The starting design was a 113-residue nanobody set against a largely helical surface of a spore coat protein from Bacillales. All structures and binding effects described here came from computation, not experiment.

Target: MLLPSTDTGLLTSHLEAHDGLISTVKMHLKEVENPFLHHLLSVKLKTMQSHVSVMLEMIDPDKNDFSEVPPLEELSNSTSSEEKKQKAATEMEIHLALQAKATTQSMAMDNFISALKMKNPEVKTAHVEMALQQMQLLKEVTTFLKENEAEVTPFSNPDEQRKVLEHFRHMRRE

Starting nanobody: QVQLVESGGGLVQPGRSLRLSCAASGYPIRDGLAAWYRQAPGKQRELVASILVSLGSAYADSVKGRFTISRDNGKNTVYLQMNSLKPEDTAVYYCNVGSGSYWGQGTQVTVSS

Computed backbone of the complex, before any changes:
């Protein structure tokens, strides 16, 4: 199946990004001993590999249908932990998680932006699903960082929130 | 204040099953990472199973296929279902939440004929 040129260009850009990031995550996994981070990065790796497989089918002119994006539960359940030591996260592991947060956030944004521009309905729908999977990974990375005191979430105060509420409340009136 | 109360350990014969429970208060299980560890006499504490917020579970190779970690967010409790127990599973089992921040007191599991 031939694609619109817009879709081919966006797929090429995504495939290029995955090429570098998959290699990076594979290298990081060799250094990670914390069991939660190892599991999380393993799922991130399998997710990116799953997305590459779907994109390669989409760009293949001899394919007439596309595989659906596999559910994250299937990818997570196939992950094995071979190093079983109890370990607090190291500074290096915190930095790897911060990098994973940034790349996961960027990939989610790029997938949503591309889905808005894509013209083939199946390519568009797949990239929405890929973006939602990146958001799910982002939640996991953020949880890991919070539990290791590496995520700062300052809260506003009630007066700041009331000022915003009162300023925009008029939009609820008839 | 976070409190973890483990239960469900005991003495059982090989091939039998046990279900460990870890009831949490002051820590919402739905929003965090949880794990079960075990420590046999004279050995280091080792990971048995872990569960992510929404991405599923991982298991040590020695228990894969026999043990299942799960949680009930309504009861704020983490479980370890242990099937086909072997003498080498004999250990104190510890619940952990908060990526190592909070630990239970441990519950003894003894598998002996």
């Amino acid at each position: 199946m031939l694609l619109p040129s817009t879709d081919t260009g966006l797929l090429t850009s995504h495939l290029e990004a995955h090429d570098g990031l998959i290699s990076t995550v594979k290298m990081h996994l060799k250094e990670v001993e914390n069991p939660f981070l190892h599991h999380l990065l393993s799922v991130k790796l399998k997710t990116m590999q799953s997305h590459v497989s779907v994109m390669l089918e989409m760009i293949d002119p001899d394919k007439n249908d596309f595989s659906e994006v596999p559910p994250l539960e299937e990818l997570s359940n196939s992950t094995s932990s071979e190093e079983k030591k109890q370990k607090a996260a190291t500074e290096m592991e915190i930095h790897l998680a911060l990098q994973a947060k940034a790349t996961t956030q960027s990939m989610a944004m790029d997938n949503f932006i591309s889905a808005l521009k894509m013209k083939n309905p199946e390519v568009k729908t797949a990239h929405v699903e890929m973006a939602l999977q990146q958001m799910q990974l982002l939640k996991e990375v953020t949880t890991f960082l919070k539990e290791n005191e590496a995520e700062v979430t300052p809260f506003s105060n009630p007066d700041e929130q009331r000022k915003v509420l009162e300023h925009f409340r008029h939009m609820r009136r008839e | 204040q976070v409190q973890l109360v483990e239960s469900g350990g005991g003495l059982v014969q090989p091939g039998r099953s046990l279900r460990l429970s870890c009831a949490a208060s002051g820590y919402p299980i739905r929003d965090g990472l949880a794990a079960w560890y075990r420590q046999a006499p004279g050995k280091q504490r080792e990971l048995v199973a872990s569960i992510l917020v929404s991405l599923g579970s991982a298991y040590a190779d020695s228990v894969k296929g026999r043990f299942t970690i799960s949680r009930d967010n309504g009861k704020n409790t983490v479980y370890l279902q242990m099937n086909s127990l072997k003498p080498e599973d004999t250990a104190v089992y510890y619940c952990n939440v908060g990526s190592g921040s909070y630990w239970g007191q441990g519950t003894q599991v003894t598998v002996s004929s």

Numbering runs sequentially along each chain, not by an antibody scheme. In CDR1, L33 lay against target F36, T143, F144 and E147. CDR2 rested on target H39 and hydrogen-bonded to E140, largely through its backbone. Binder Y27 and S99 both hydrogen-bonded to target E147, while framework Y37 and W103 met Q86 in a target loop. Each design was built on the best so far, the template.

## Design 1: S54F and L55S

With S54F and L55S, the predicted hold on the target was firmer than at the start. In CDR2, F54 traded the serine's side-chain hydrogen bond to target E140 for contact with Q136 and K139. S55 kept the leucine's contacts and added hydrogen bonds to target Q136 and E140. The hydroxyl serving E140 had effectively moved along one position, though neither substitution was tested alone. This became the template.

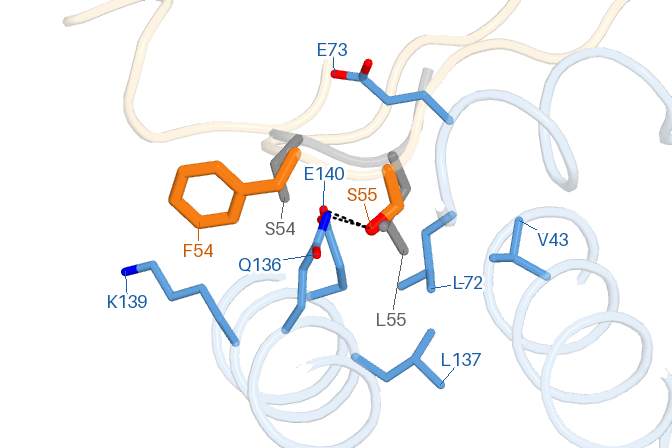
S54F and L55S, with old side chains gray and new ones orange, beside target Q136, K139 and E140 in blue. The close-ups each come from a single predicted structure, whose polar contacts are dashed; a bond that most other predictions lack is treated as absent in the text.

## Design 2: D31S, L33G, F54L and G98A

The computed effect of D31S, L33G, F54L and G98A was strongly unfavorable. The nanobody could not be placed reliably, leaving no new contacts to inspect. Stripping the leucine from target F36 and F144 is a plausible cause, but any of the four could have contributed.

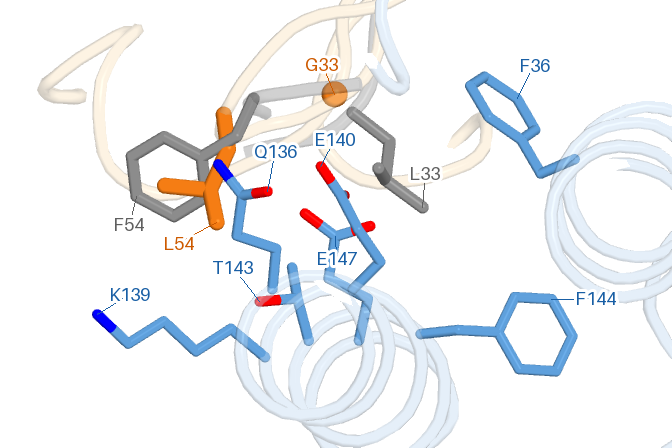
L33G and F54L near target F36, Q136, K139 and F144.

## Design 3: G32S

The verdict on G32S was improved predicted binding. The CDR1 glycine had only grazed target T143 and E147, whereas serine hydrogen-bonded to E147, and neighboring binder D31 gained a salt bridge to target K139. A small donor beside a carboxylate makes chemical sense, and replacing glycine may also have steadied the loop. This became the template.

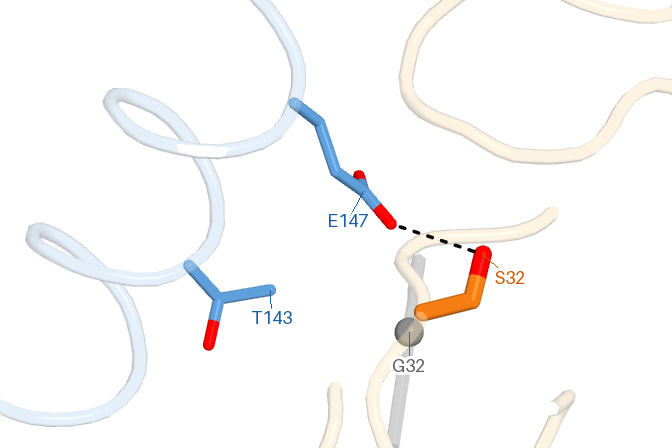
G32S beside target T143 and E147.

## Design 4: S101R

The S101R design was predicted to perform about on par with the template. Where the CDR3 serine had scarcely reached target E147, arginine lay along it and hydrogen-bonded to its backbone. The cost of ordering a long side chain may have offset those contacts, and the substitution was not kept.

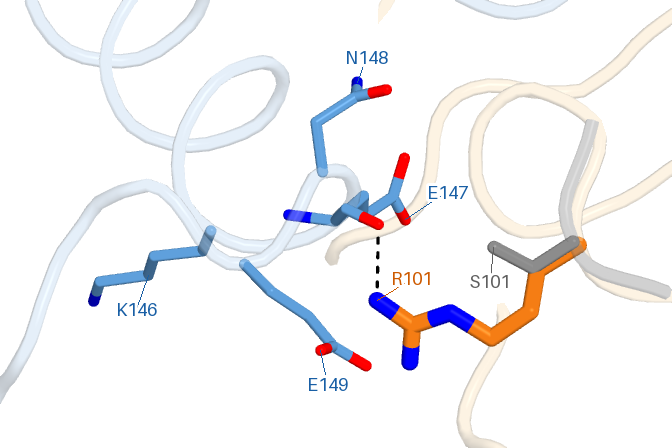
S101R near target K146, E147 and N148.

## Design 5: S99N

S99N showed sharply reduced binding in the prediction. This CDR3 serine had held target E147 through both backbone and side chain. Asparagine lost both bonds, bonding instead to target N148 and touching F144 as well as F36. The new partners apparently could not make up for the carboxylate.

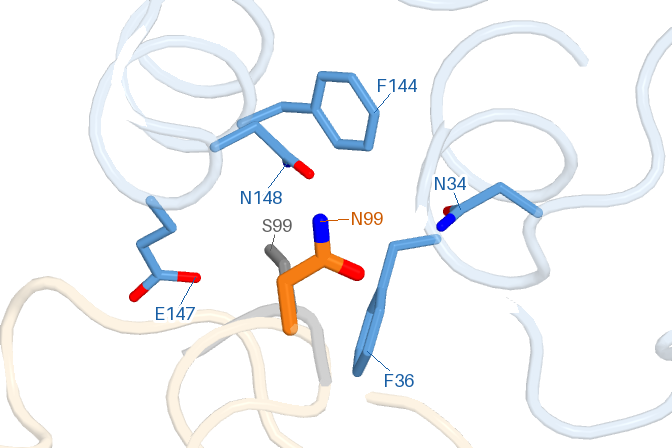
S99N among target F36, F144, E147 and N148.

## Design 6: L52I

L52I left the modelled grip far looser than the template's. Isoleucine touched the same target residues as leucine, H39, L40 and E140, but elsewhere in CDR2, S50 lost its hydrogen bond to target H39 and F54 its backbone bond to target Q136. Branching closer to the backbone may have shifted how the loop sat.

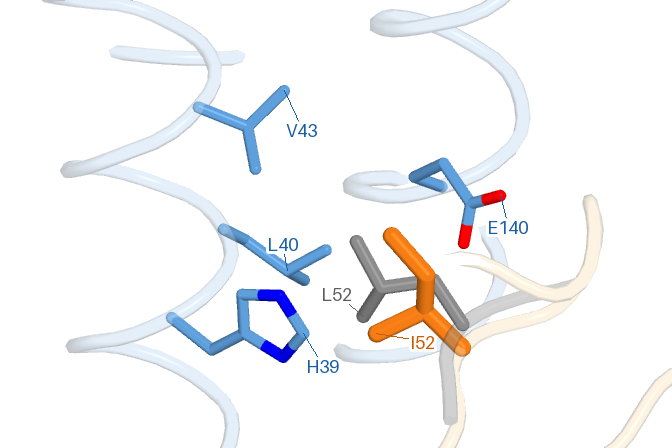
L52I against target H39, L40, V43 and E140.

## Design 7: L33N

L33N had a very unfavorable effect on predicted binding. Asparagine kept the contact with target F36 and even hydrogen-bonded to E140, but let go of T143 and F144. Binder F54 and S55 also lost contacts with target Q136. A polar amide was probably a poor replacement for leucine on this aromatic patch.

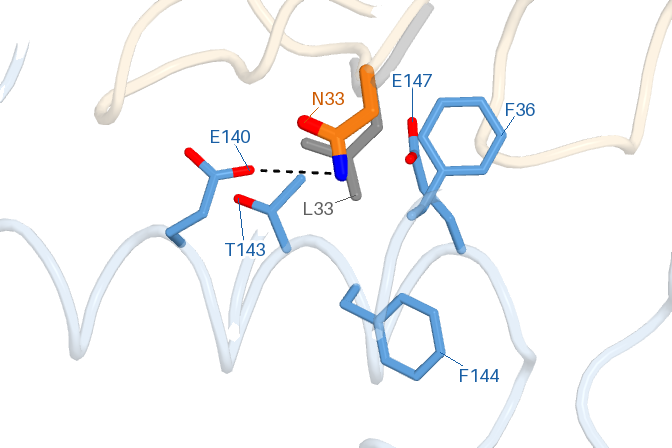
L33N with target F36, E140, T143 and F144.

## Design 8: P28T and S57A

P28T and S57A together left computed binding essentially unaffected. Neither proline nor threonine at CDR1 position 28 made lasting contact with the target. CDR2 position 57 bonded to target S76 through its backbone, which alanine could also do. Design 3 remained the template.

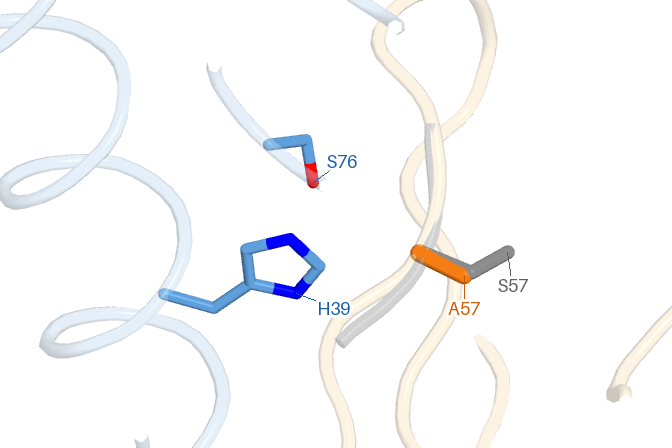
S57A near target H39 and S76.

## Design 9: S50D, V53H, G56Q and G98I

The design with S50D, V53H, G56Q and G98I was predicted to perform far worse than the template, and no dependable binding geometry emerged. Previously, binder S50 had bonded to target H39, V53 had rested against target E140 and T143, and both glycines had skimmed the surface. Added bulk or charge may have disrupted that fit, but the effects cannot be separated.

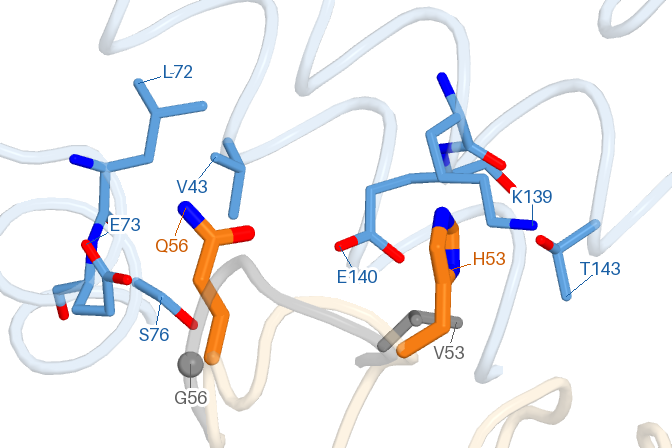
V53H and G56Q, laid onto the earlier design's pose, near target E73, S76, E140 and T143.

## Design 10: L52F

L52F showed greatly reduced modelled binding. The ring kept leucine's partners and also reached target F36, but the links from binder S50 to target H39, V53 to T143 and L47 to K84 disappeared. As with isoleucine, a differently shaped hydrophobe seemed to unsettle the surrounding interface.

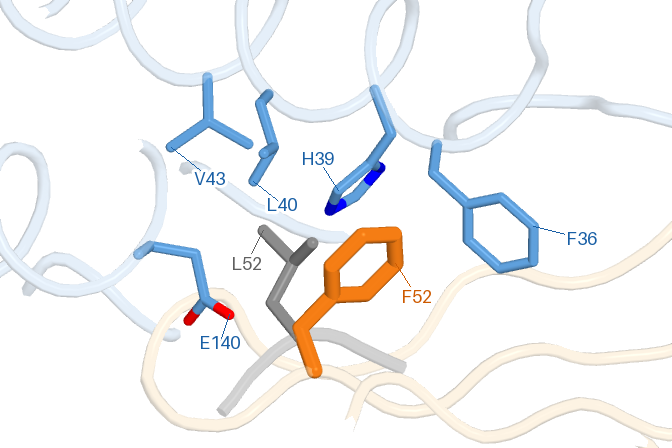
L52F among target F36, H39, L40 and E140.

## Design 11: S50G

With S50G, the expected hold was far looser than the template's, and the nanobody's position became uncertain. Glycine removed the CDR2 hydroxyl that had bonded to target H39, a bond also lost in both position 52 designs. That suggests the bond mattered, although extra backbone flexibility could have contributed.

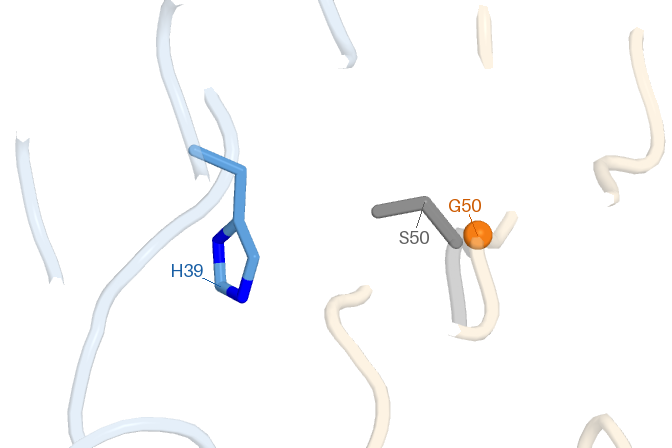
S50G beside target H39.

## Design 12: A34S, S57A, G100L and S101Q

The combined effect of A34S, S57A, G100L and S101Q on predicted binding was favorable. In CDR3, G100 had only brushed target F36, whereas leucine settled against F36, Q86 and K87, bridging helix and loop. Q101 engaged target E147 much as arginine had, while binder positions 34 and 57 kept their previous contacts. Binder S32 lost its bond to target E147. Since earlier substitutions at 57 and 101 had made little difference, L100 is a plausible contributor, but no design isolated it. All four entered the template.

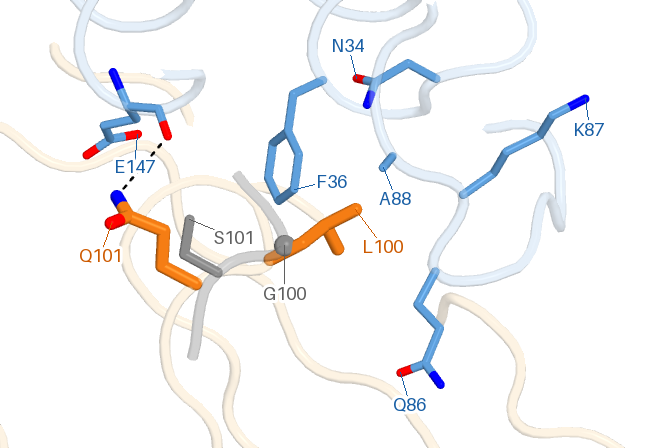
G100L and S101Q with target F36, Q86, K87 and E147.

## Design 13: L33Y and S99L

L33Y with S99L came out with much poorer predicted binding. Tyrosine retained leucine's contacts and added hydrogen bonds to target E140. L99, however, lost both bonds to target E147, and binder S50 lost its bond to target H39. The loss at E147 echoed S99N, though the larger ring at 33 may share the blame.

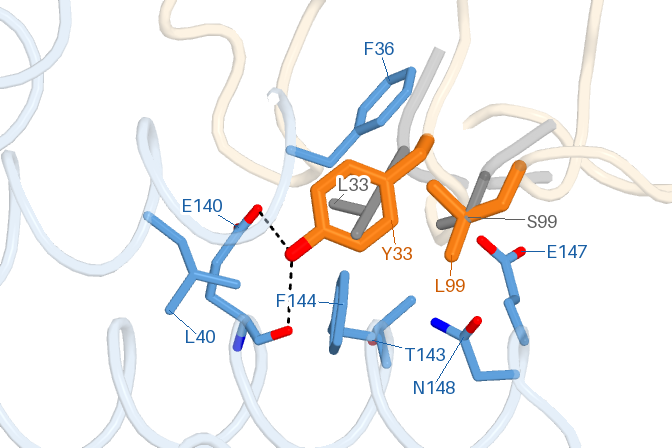
L33Y and S99L near target F36, E140, F144 and E147.

## Design 14: G98R and S99K

The G98R and S99K design was computed to perform far worse than the template, with no trustworthy placement on the target. Positive charges might seem suited to target E147, but these long CDR3 side chains replaced a glycine and a closely bonded serine, and probably lacked room.

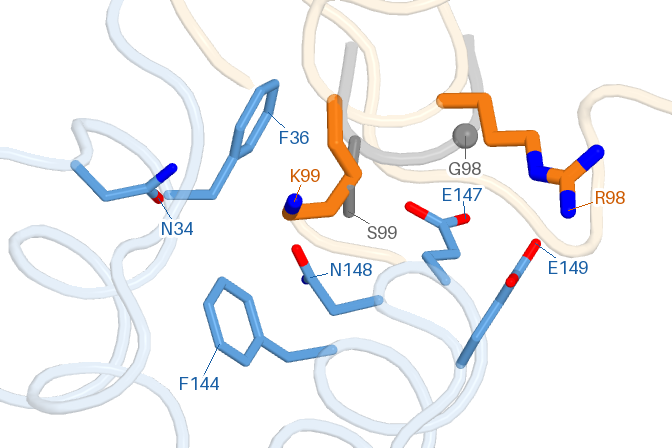
G98R and S99K near target F36, F144, E147 and N148.

## Design 15: S32R, L33W, G98Y and L100S

The design carrying S32R, L33W, G98Y and L100S showed much weaker predicted binding, and its contacts could not be assigned reliably. Three substitutions added bulk near target E147, while the fourth removed the leucine spanning target F36, Q86 and K87. Either crowding or lost packing could explain the result.

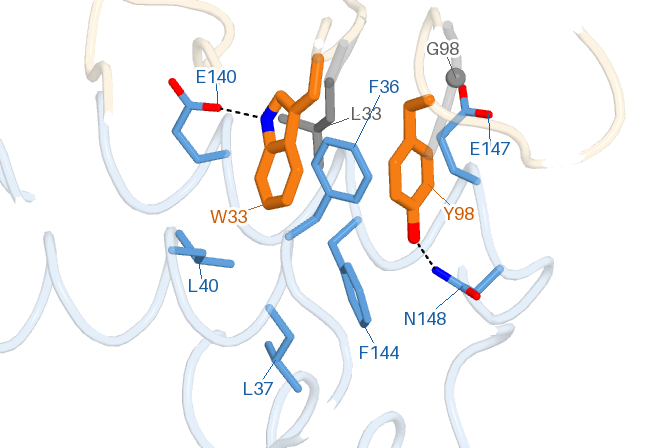
L33W and G98Y among target F36, L40, F144 and E147.

## The best design and what the target favored

Design 12 was best overall, with far better predicted binding than the start and a confidently modelled interface. It carried G32S, A34S, S54F, L55S, S57A, G100L and S101Q.

Final nanobody: QVQLVESGGGLVQPGRSLRLSCAASGYPIRDSLSAWYRQAPGKQRELVASILVFSGAAYADSVKGRFTISRDNGKNTVYLQMNSLKPEDTAVYYCNVGSLQYWGQGTQVTVSS

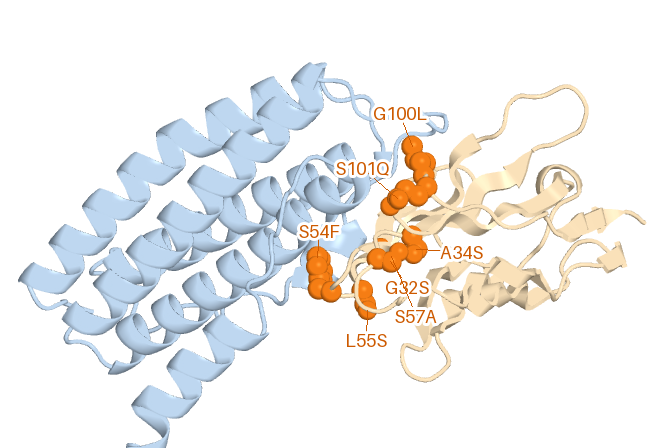
The final complex, with the target pale blue, the binder pale orange and side chains that differ from the start as orange spheres.

The predictions favored a binder that covered target F36 and F144 with moderately sized hydrophobes and met target H39, E140 and E147 with backbone groups and small hydroxyls. On the binder, that meant leucine at 33 and 52 and serine at 50 and 99, each supported by single substitutions. Serine at 32 helped on its own, though its hydrogen bond did not persist. F54 with S55, and leucine at 100 reaching toward the target loop, were favored only as parts of combinations.

The predictions argued against making binder position 33 polar, reshaping L52, or removing the hydroxyl at 50 or 99. Every design that enlarged binder G98 also fared badly, although always alongside other substitutions. New contacts counted for little when they cost the bonds from binder S50 to target H39 or from binder S99 to target E147.